The target is Gp65 from Burkholderiaceae: MSEIACIELSSVPAPLVSCAARRVDGKSGDRVIAFNGCPVVGREVDGGEIEFSFPRTIEIRESLIDWMLYWGIPFRVMP

The starting nanobody, numbered sequentially along its chain: EVQLVESGGGVVQPGGSLRLSCAASGFTISDYWMHWVRQAPGKGPEWVSSIFGDYDFTLYADSVKGRFTISRDNSKNTLYLQMNSLRPEDTALYYCARTRIFPGGSLGNGSGLDYSSQGTLVTVSS

Here is the predicted structure of the unmutated complex.
């Protein structure tokens, strides 16, 4: 089962981006972002992409997919 | 089967400290958004703090920044709120809550929670 869902930040509607909360994770140093309505925190990576650890819990996985589909955000799943 | 059981409330003098605990069962806290919410006598619910379990992604209401610290211990499946420099206006019923999604600012009235605890009273006597 793939572990990463990846989206382009430019594909996220501007209102979600402007209201998003951003932090730097103290343990990993990763830049992380939380979008309203999204069940998980994403990792901002070089090249304008955001990676989500694809949830193993079915309820959470479905919620992430539903969020991306609702807002029309294309995603790819990476091994 | 999902349960949230809080403890640690009590009476404390202004400037004092308390640590609240919220033991979770029936789910893994690191999979969800976890929150502390308080309700002062005669007032509506007020969001206090949130944490997301995969990261140390923490959020605080302006009224508590610098004084309160949210944390978790995944091995004990327990959420904590360390409250320092307590003030009389912090007097409230404090409860922990879970949401599936990041609610943004909508938790200010306590709506949108899938599970919450019963609450523990914190009284800061003047």
């Amino acid at each position: 089962m793939s572990e990463i869902a990846c989206i382009e930040l430019s594909s996220v509607p501007a209102p979600l981006v402007s209201c998003a909360a951003r932090r730097v994770d103290g343990k990993s140093g990763d830049r992380v972002i939380a979008f309203n309505g999204c069940p998980v925190v994403g990792r901002e990576v070089d090249g304008g992409e955001i990676e989500f650890s694809f949830p193993r819990t079915i309820e959470i996985r479905e919620s992430l997919i539903d969020w991306m589909l609702y807002w029309g955000i294309p995603f790819r799943v990476m091994p | 089967e999902v349960q949230l059981v809080e403890s640690g409330g009590g009476v404390v003098q202004p400037g004092g400290s308390l640590r609240l605990s919220c033991a979770a069962s029936g789910f893994t806290i690191s999979d969800y958004w976890m929150h502390w919410v308080r309700q002062a006598p005669g007032k509506g619910p007020e969001w206090v703090s949130s944490i997301f379990g995969d990261y140390d992604f923490t959020l605080y209401a302006d009224s508590v920044k610098g004084r309160f610290t949210i944390s978790r211990d995944n091995s004990k499946n327990t959420l904590y709120l360390q409250m320092n420099s307590l003030r009389p206006e912090d007097t409230a019923l404090y409860y922990c809550a879970r949401t599936r999604i990041f609610p943004g600012g909508s938790l200010g009235n306590g709506s949108g929670l899938d599970y919450s605890s019963q609450g523990t009273l914190v009284t800061v006597s003047s």

Every structure and outcome here is a computed prediction, and none has been tested in the laboratory.

## Variant 1: G104T

We begin with G104T in the binder, and predicted affinity falls. The glycine only grazes N36 in a target loop, and with threonine the binder can no longer be placed with confidence. Glycine allows backbone shapes that other residues find costly, so its value may lie in shaping the binder's own loop.

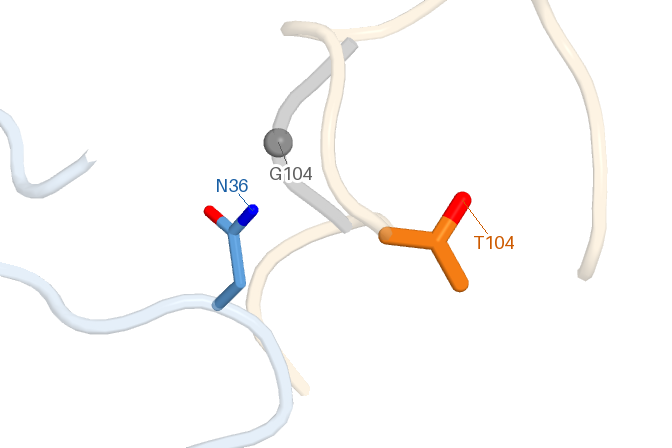
G104T laid onto the parent's pose near target N36, with the old side chain gray, the new one orange and the target blue. These views use one predicted model apiece and draw its polar contacts as dashes; the discussion ignores those that don't recur across predictions.

## Variant 2: G104R

With G104R at the same position, predicted affinity falls sharply. Glycine's light touch on target N36 gives way to a complex too uncertain to interpret. Arginine may add a problem of bulk to the loss of backbone freedom.

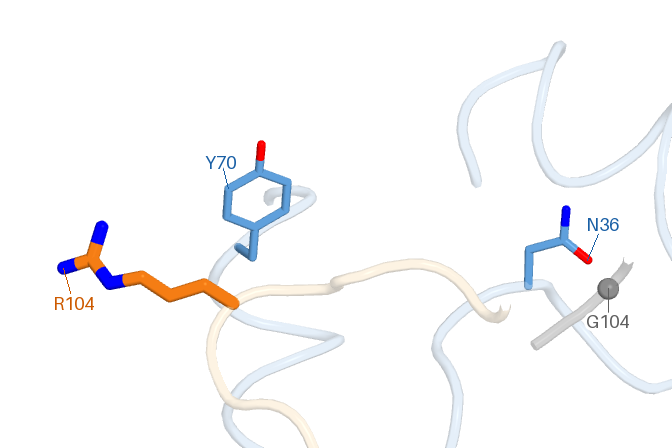
G104R laid onto the parent's pose, with target N36 and Y70.

## Variant 3: G104S

The smaller substitution G104S is also predicted to impair binding. Serine makes no lasting contact with target N36 or anything else on Gp65. Binder D114 no longer sits near the like charge of target E59, but that does not rescue the variant. Since even serine costs something, glycine's flexibility or lack of a side chain probably matters, and we keep it.

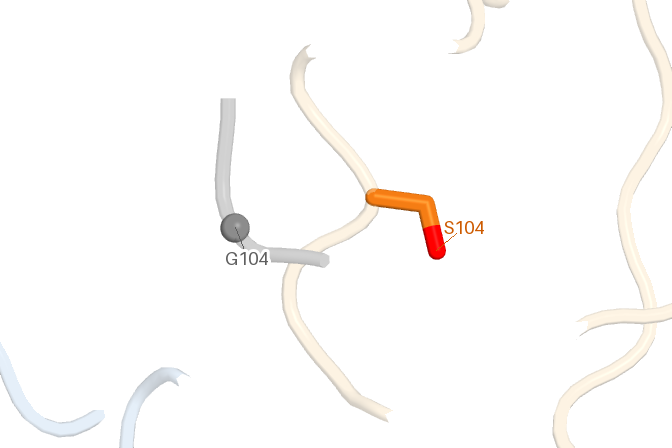
G104S, with the parent binder laid onto the new pose and no target residue close enough to draw.

## Variant 4: D31N

D31N leaves predicted affinity about where it was. The aspartate forms a hydrogen bond with target T57, whereas asparagine only brushes T57 and I60. That bond apparently contributes little, perhaps because water is an equally good partner. We retain D31.

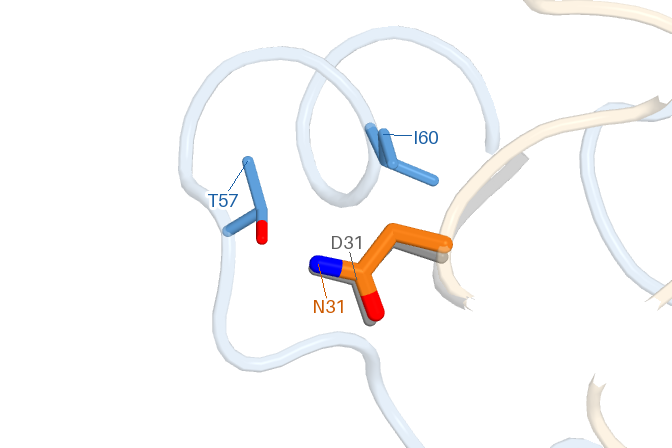
D31N beside target T57 and I60.

## Variant 5: F102V

F102V is expected to reduce affinity greatly. The phenylalanine rests against target A21, A34 and F35, while its backbone forms hydrogen bonds with the backbone of target G37 and C38. With valine, no reliable binding arrangement emerges. A short, branched side chain probably cannot cover the nonpolar patch that the ring reaches.

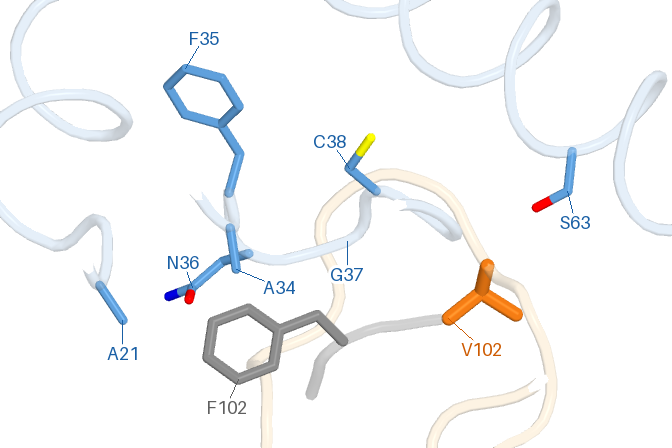
F102V laid onto the parent's pose, with target A21, A34, F35, G37 and C38 among the residues drawn.

## Variant 6: D56Q

Next comes D56Q, with essentially no change in predicted affinity. Glutamine removes a negative charge close to target D25 and preserves the backbone hydrogen bond to that residue. You might expect a reward for separating two acids, but their repulsion seems to cost little. The parent sequence stays as it is.

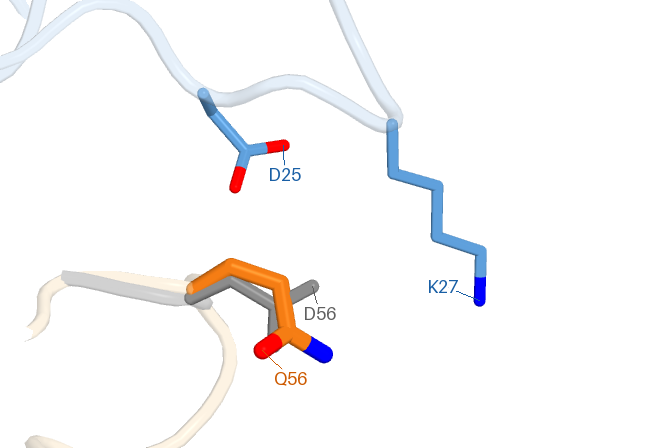
D56Q near target D25 and K27.

## Variant 7: F57P

F57P is predicted to impair binding severely. The phenylalanine lies across target A21, R23, V32, I33 and A34, all in strands, and also reaches V41. The proline variant has no dependable pose. Proline removes the broad ring and restricts the backbone, and either effect could contribute.

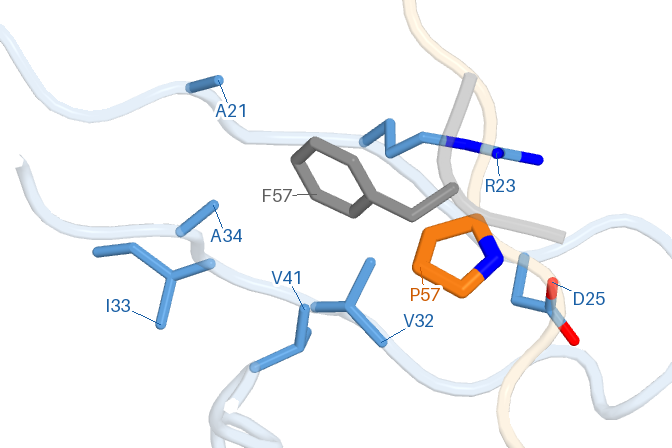
F57P with target A21, R23, D25, V32, I33, A34 and V41.

## Variant 8: F52P

Make the same exchange at another position, F52P, and predicted affinity holds steady. The ring touches target V40 and V41, while proline keeps only V41. So phenylalanines at an interface are not equally valuable: this ring, and its contact with V40, appear dispensable. With no gain, the substitution is not carried forward.

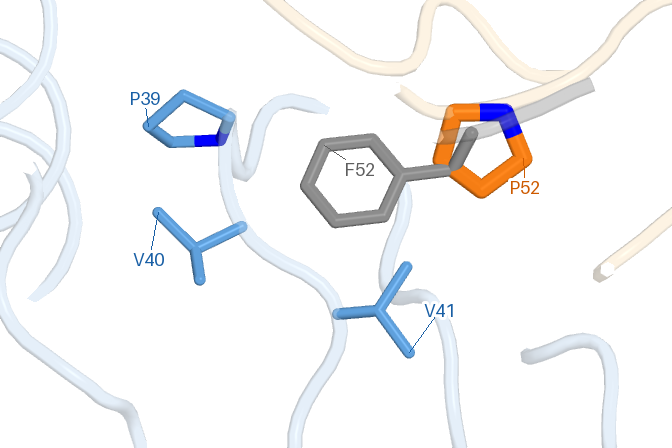
F52P beside target P39, V40 and V41.

## Variant 9: Y55N

With Y55N, predicted affinity falls. Tyrosine leans on target D25, V32 and V41, but asparagine scarcely reaches D25 and V32. Neighbouring binder D56 also loses its backbone hydrogen bond to D25, and ending the close approach of binder D114 to target E59 does not compensate. This position seems to need a side chain large enough to span the surface.

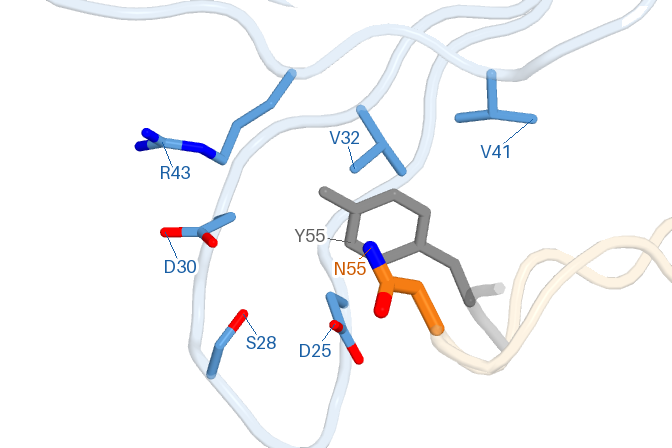
Y55N with target D25, S28, D30, V32, V41 and R43.

## Variant 10: F57L

F57L is expected to reduce affinity. Where phenylalanine covers the target's strands, leucine leaves the binder's placement uncertain. The penalty is smaller than with proline, plausibly because leucine retains more nonpolar bulk and an ordinary backbone. Together, the two suggest that the flat ring matters beyond simple hydrophobicity.

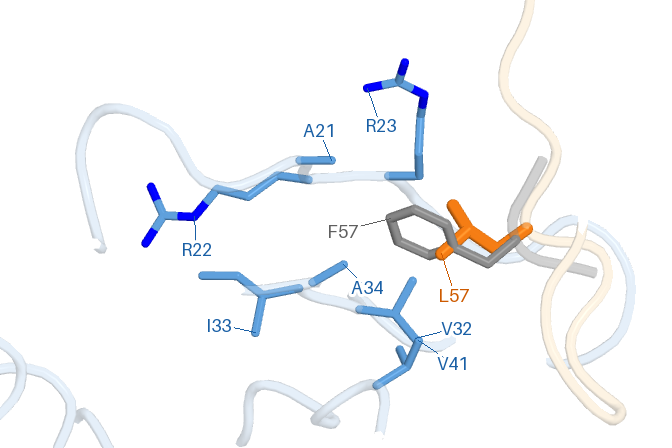
F57L with target A21, R22, R23, V32, I33, A34 and V41.

## Variant 11: R100I

Now take R100I: predicted affinity rises. Arginine lies against E59, I60 and S63 on a target helix and forms a salt bridge with E59. Isoleucine gives up that bridge and the S63 contact, but still meets E59 and I60. Meanwhile, binder Y32 gains packing against E59, and binder D114 is no longer close to that acid.

A compact nonpolar side chain may fit the helix well enough to outweigh a salt bridge, whose partners must pay to shed water. This variant becomes the parent sequence.

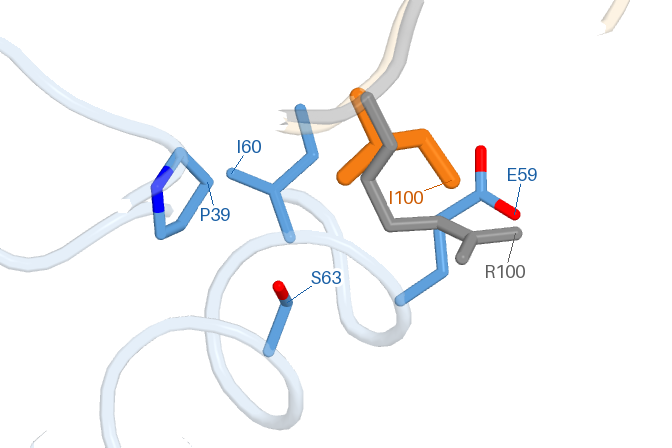
R100I with target P39, E59, I60 and S63.

## Variant 12: Y32W

On that background, Y32W is predicted to impair binding. Tyrosine forms a hydrogen bond with target E59 and presses against both E59 and I60, whereas tryptophan retains only I60. The larger ring lacks the hydroxyl, and losing hold of E59 is the likely cost. We keep Y32.

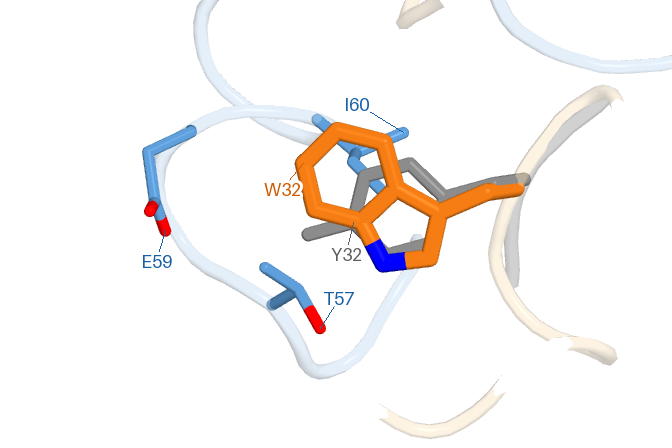
Y32W near target T57, E59 and I60.

## Variant 13: L113F

L113F is expected to enhance affinity. Neither leucine nor phenylalanine touches the target consistently, and the only change elsewhere is that binder I101 loses its packing against target P39. The contacts do not explain this gain. F113 joins I100 in the parent sequence.

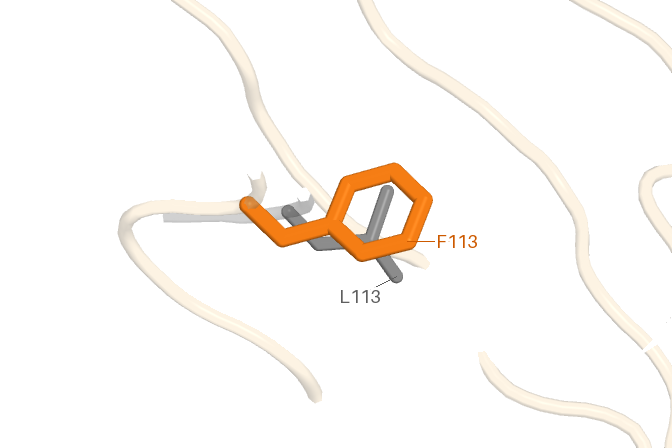
L113F, with no target residue near enough to be shown.

## Variant 14: F102Q

With F102Q, predicted affinity falls steeply. Glutamine preserves the backbone hydrogen bonds to target G37 and C38 but loses the ring's contacts with A21, A34 and F35. Elsewhere, binder F57 lets go of target I33, and binder Y55 gains a hydrogen bond to target D30. Taken with valine, this suggests that the position depends on aromatic packing, and that backbone pairing alone is insufficient.

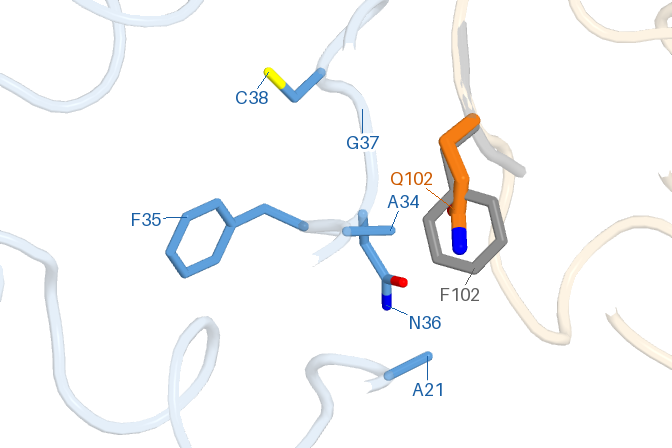
F102Q with target A21, A34, F35, N36, G37 and C38.

## Variant 15: I101L

I101L is expected to reduce affinity. Isoleucine sits against G37 and C38 in a target loop, and leucine trades C38 for P39. Binder D56 gains a hydrogen bond to the backbone of target G26, while binder Y32 loses its packing on target E59. Leucine and isoleucine are the same size, so shape is the likelier cause.

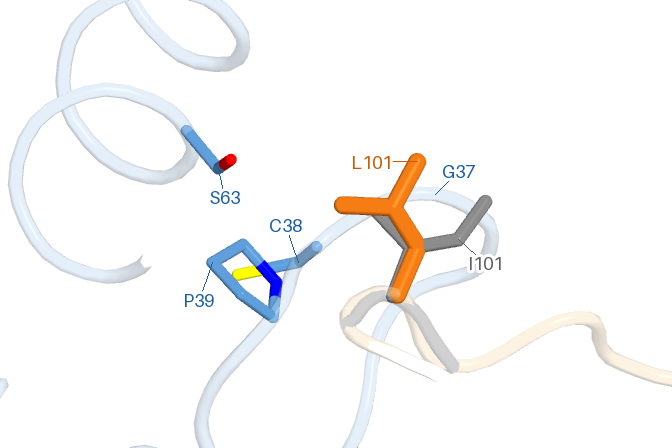
I101L beside target G37, C38, P39 and S63.

## Variant 16: I101G

Remove that side chain with I101G, and predicted affinity again falls. Glycine only skims target G37, C38 and P39, and binder I100 loses its contact with target I60. Both replacements disturb packing on the target helix, so isoleucine may help position its neighbours as well as fit the loop. I101 stays.

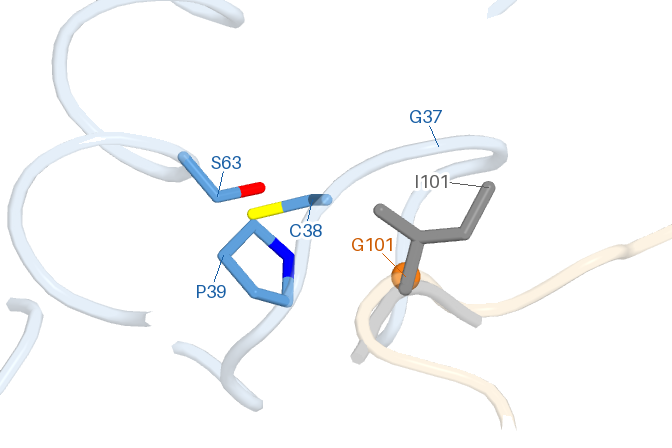
I101G beside target G37, C38, P39 and S63.

## Variant 17: F52K

F52K is predicted to improve binding by a large margin. Lysine keeps the contact with target V41 and drops V40. Proline did that too, without benefit, so the explanation probably lies in the surrounding changes.

Binder D54 now rests against target V41 and forms a hydrogen bond with its backbone, and binder F57 extends its contacts to target R22. Binder D56 loses both its backbone hydrogen bond to target D25 and its closeness to that like charge. Lysine may let this acidic binder loop settle into a better fit. We carry K52 into the parent sequence.

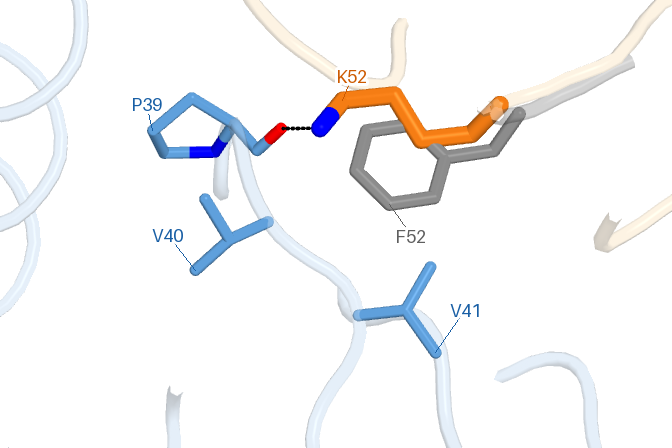
F52K beside target P39, V40 and V41.

## Variant 18: Y55F

Y55F makes no appreciable difference to predicted affinity. Phenylalanine keeps tyrosine's contacts with target D25, V32 and V41, and adds R43. Set beside the asparagine result, this suggests that the ring does the work and the hydroxyl is optional. The parent sequence retains Y55.

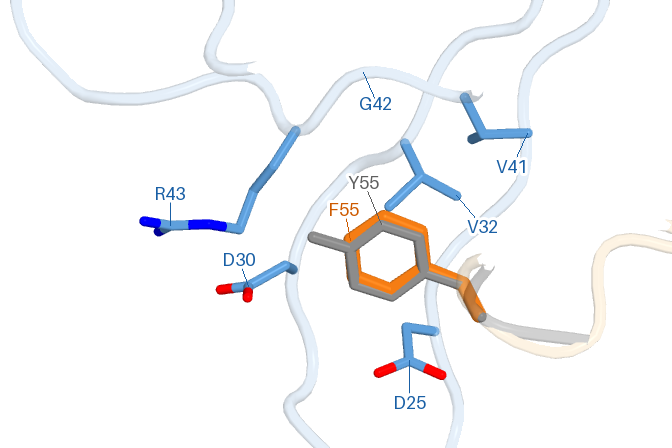
Y55F with target D25, D30, V32, V41, G42 and R43.

## What Gp65 wants from a binder

The best design overall combines F52K, R100I and L113F. Its interface is modelled with confidence, and its predicted affinity is far above that of the start.

Here is its sequence: EVQLVESGGGVVQPGGSLRLSCAASGFTISDYWMHWVRQAPGKGPEWVSSIKGDYDFTLYADSVKGRFTISRDNSKNTLYLQMNSLRPEDTALYYCARTIIFPGGSLGNGSGFDYSSQGTLVTVSS

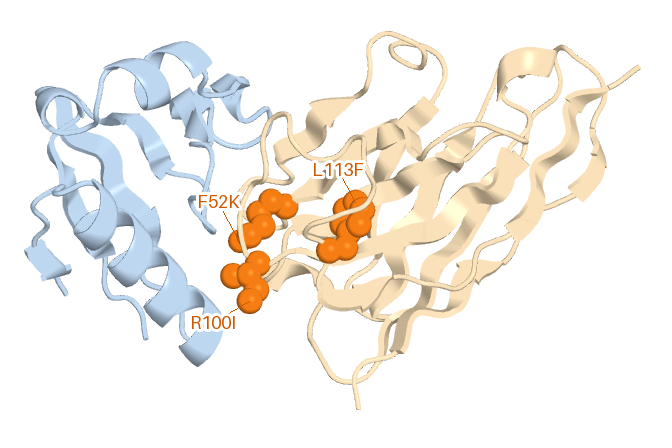
The whole final complex, with the target pale blue, the binder pale orange and the substituted side chains K52, I100 and F113 as orange spheres.

Above all, the predictions favor aromatic rings on the target's strands and adjoining loops. Binder F57 covers target A21 to R23, V32 to A34, and V41. Binder F102 covers target A21, A34 and F35 while pairing with the backbone of G37 and C38. At binder position 55, either tyrosine or phenylalanine serves. Lysine is preferred at 52, possibly because it helps binder D54 engage target V41.

At the target helix, the predictions favor binder Y32, which bonds to target E59, and isoleucine over arginine at 100. They also favor isoleucine at binder position 101, glycine at 104 and, for reasons the contacts leave open, phenylalanine at 113. Binder W33 meets target A34, P39 and V41, binder T58 makes a backbone hydrogen bond to target R23, and binder R98 forms a salt bridge with target E59, though no variant tests their importance.

Exchanging the acids at binder positions 31 and 56 for amides makes little predicted difference. What the predictions advise against is removing the rings at 55, 57 or 102, putting tryptophan at 32, reshaping or removing the side chain at 101, and adding one at 104.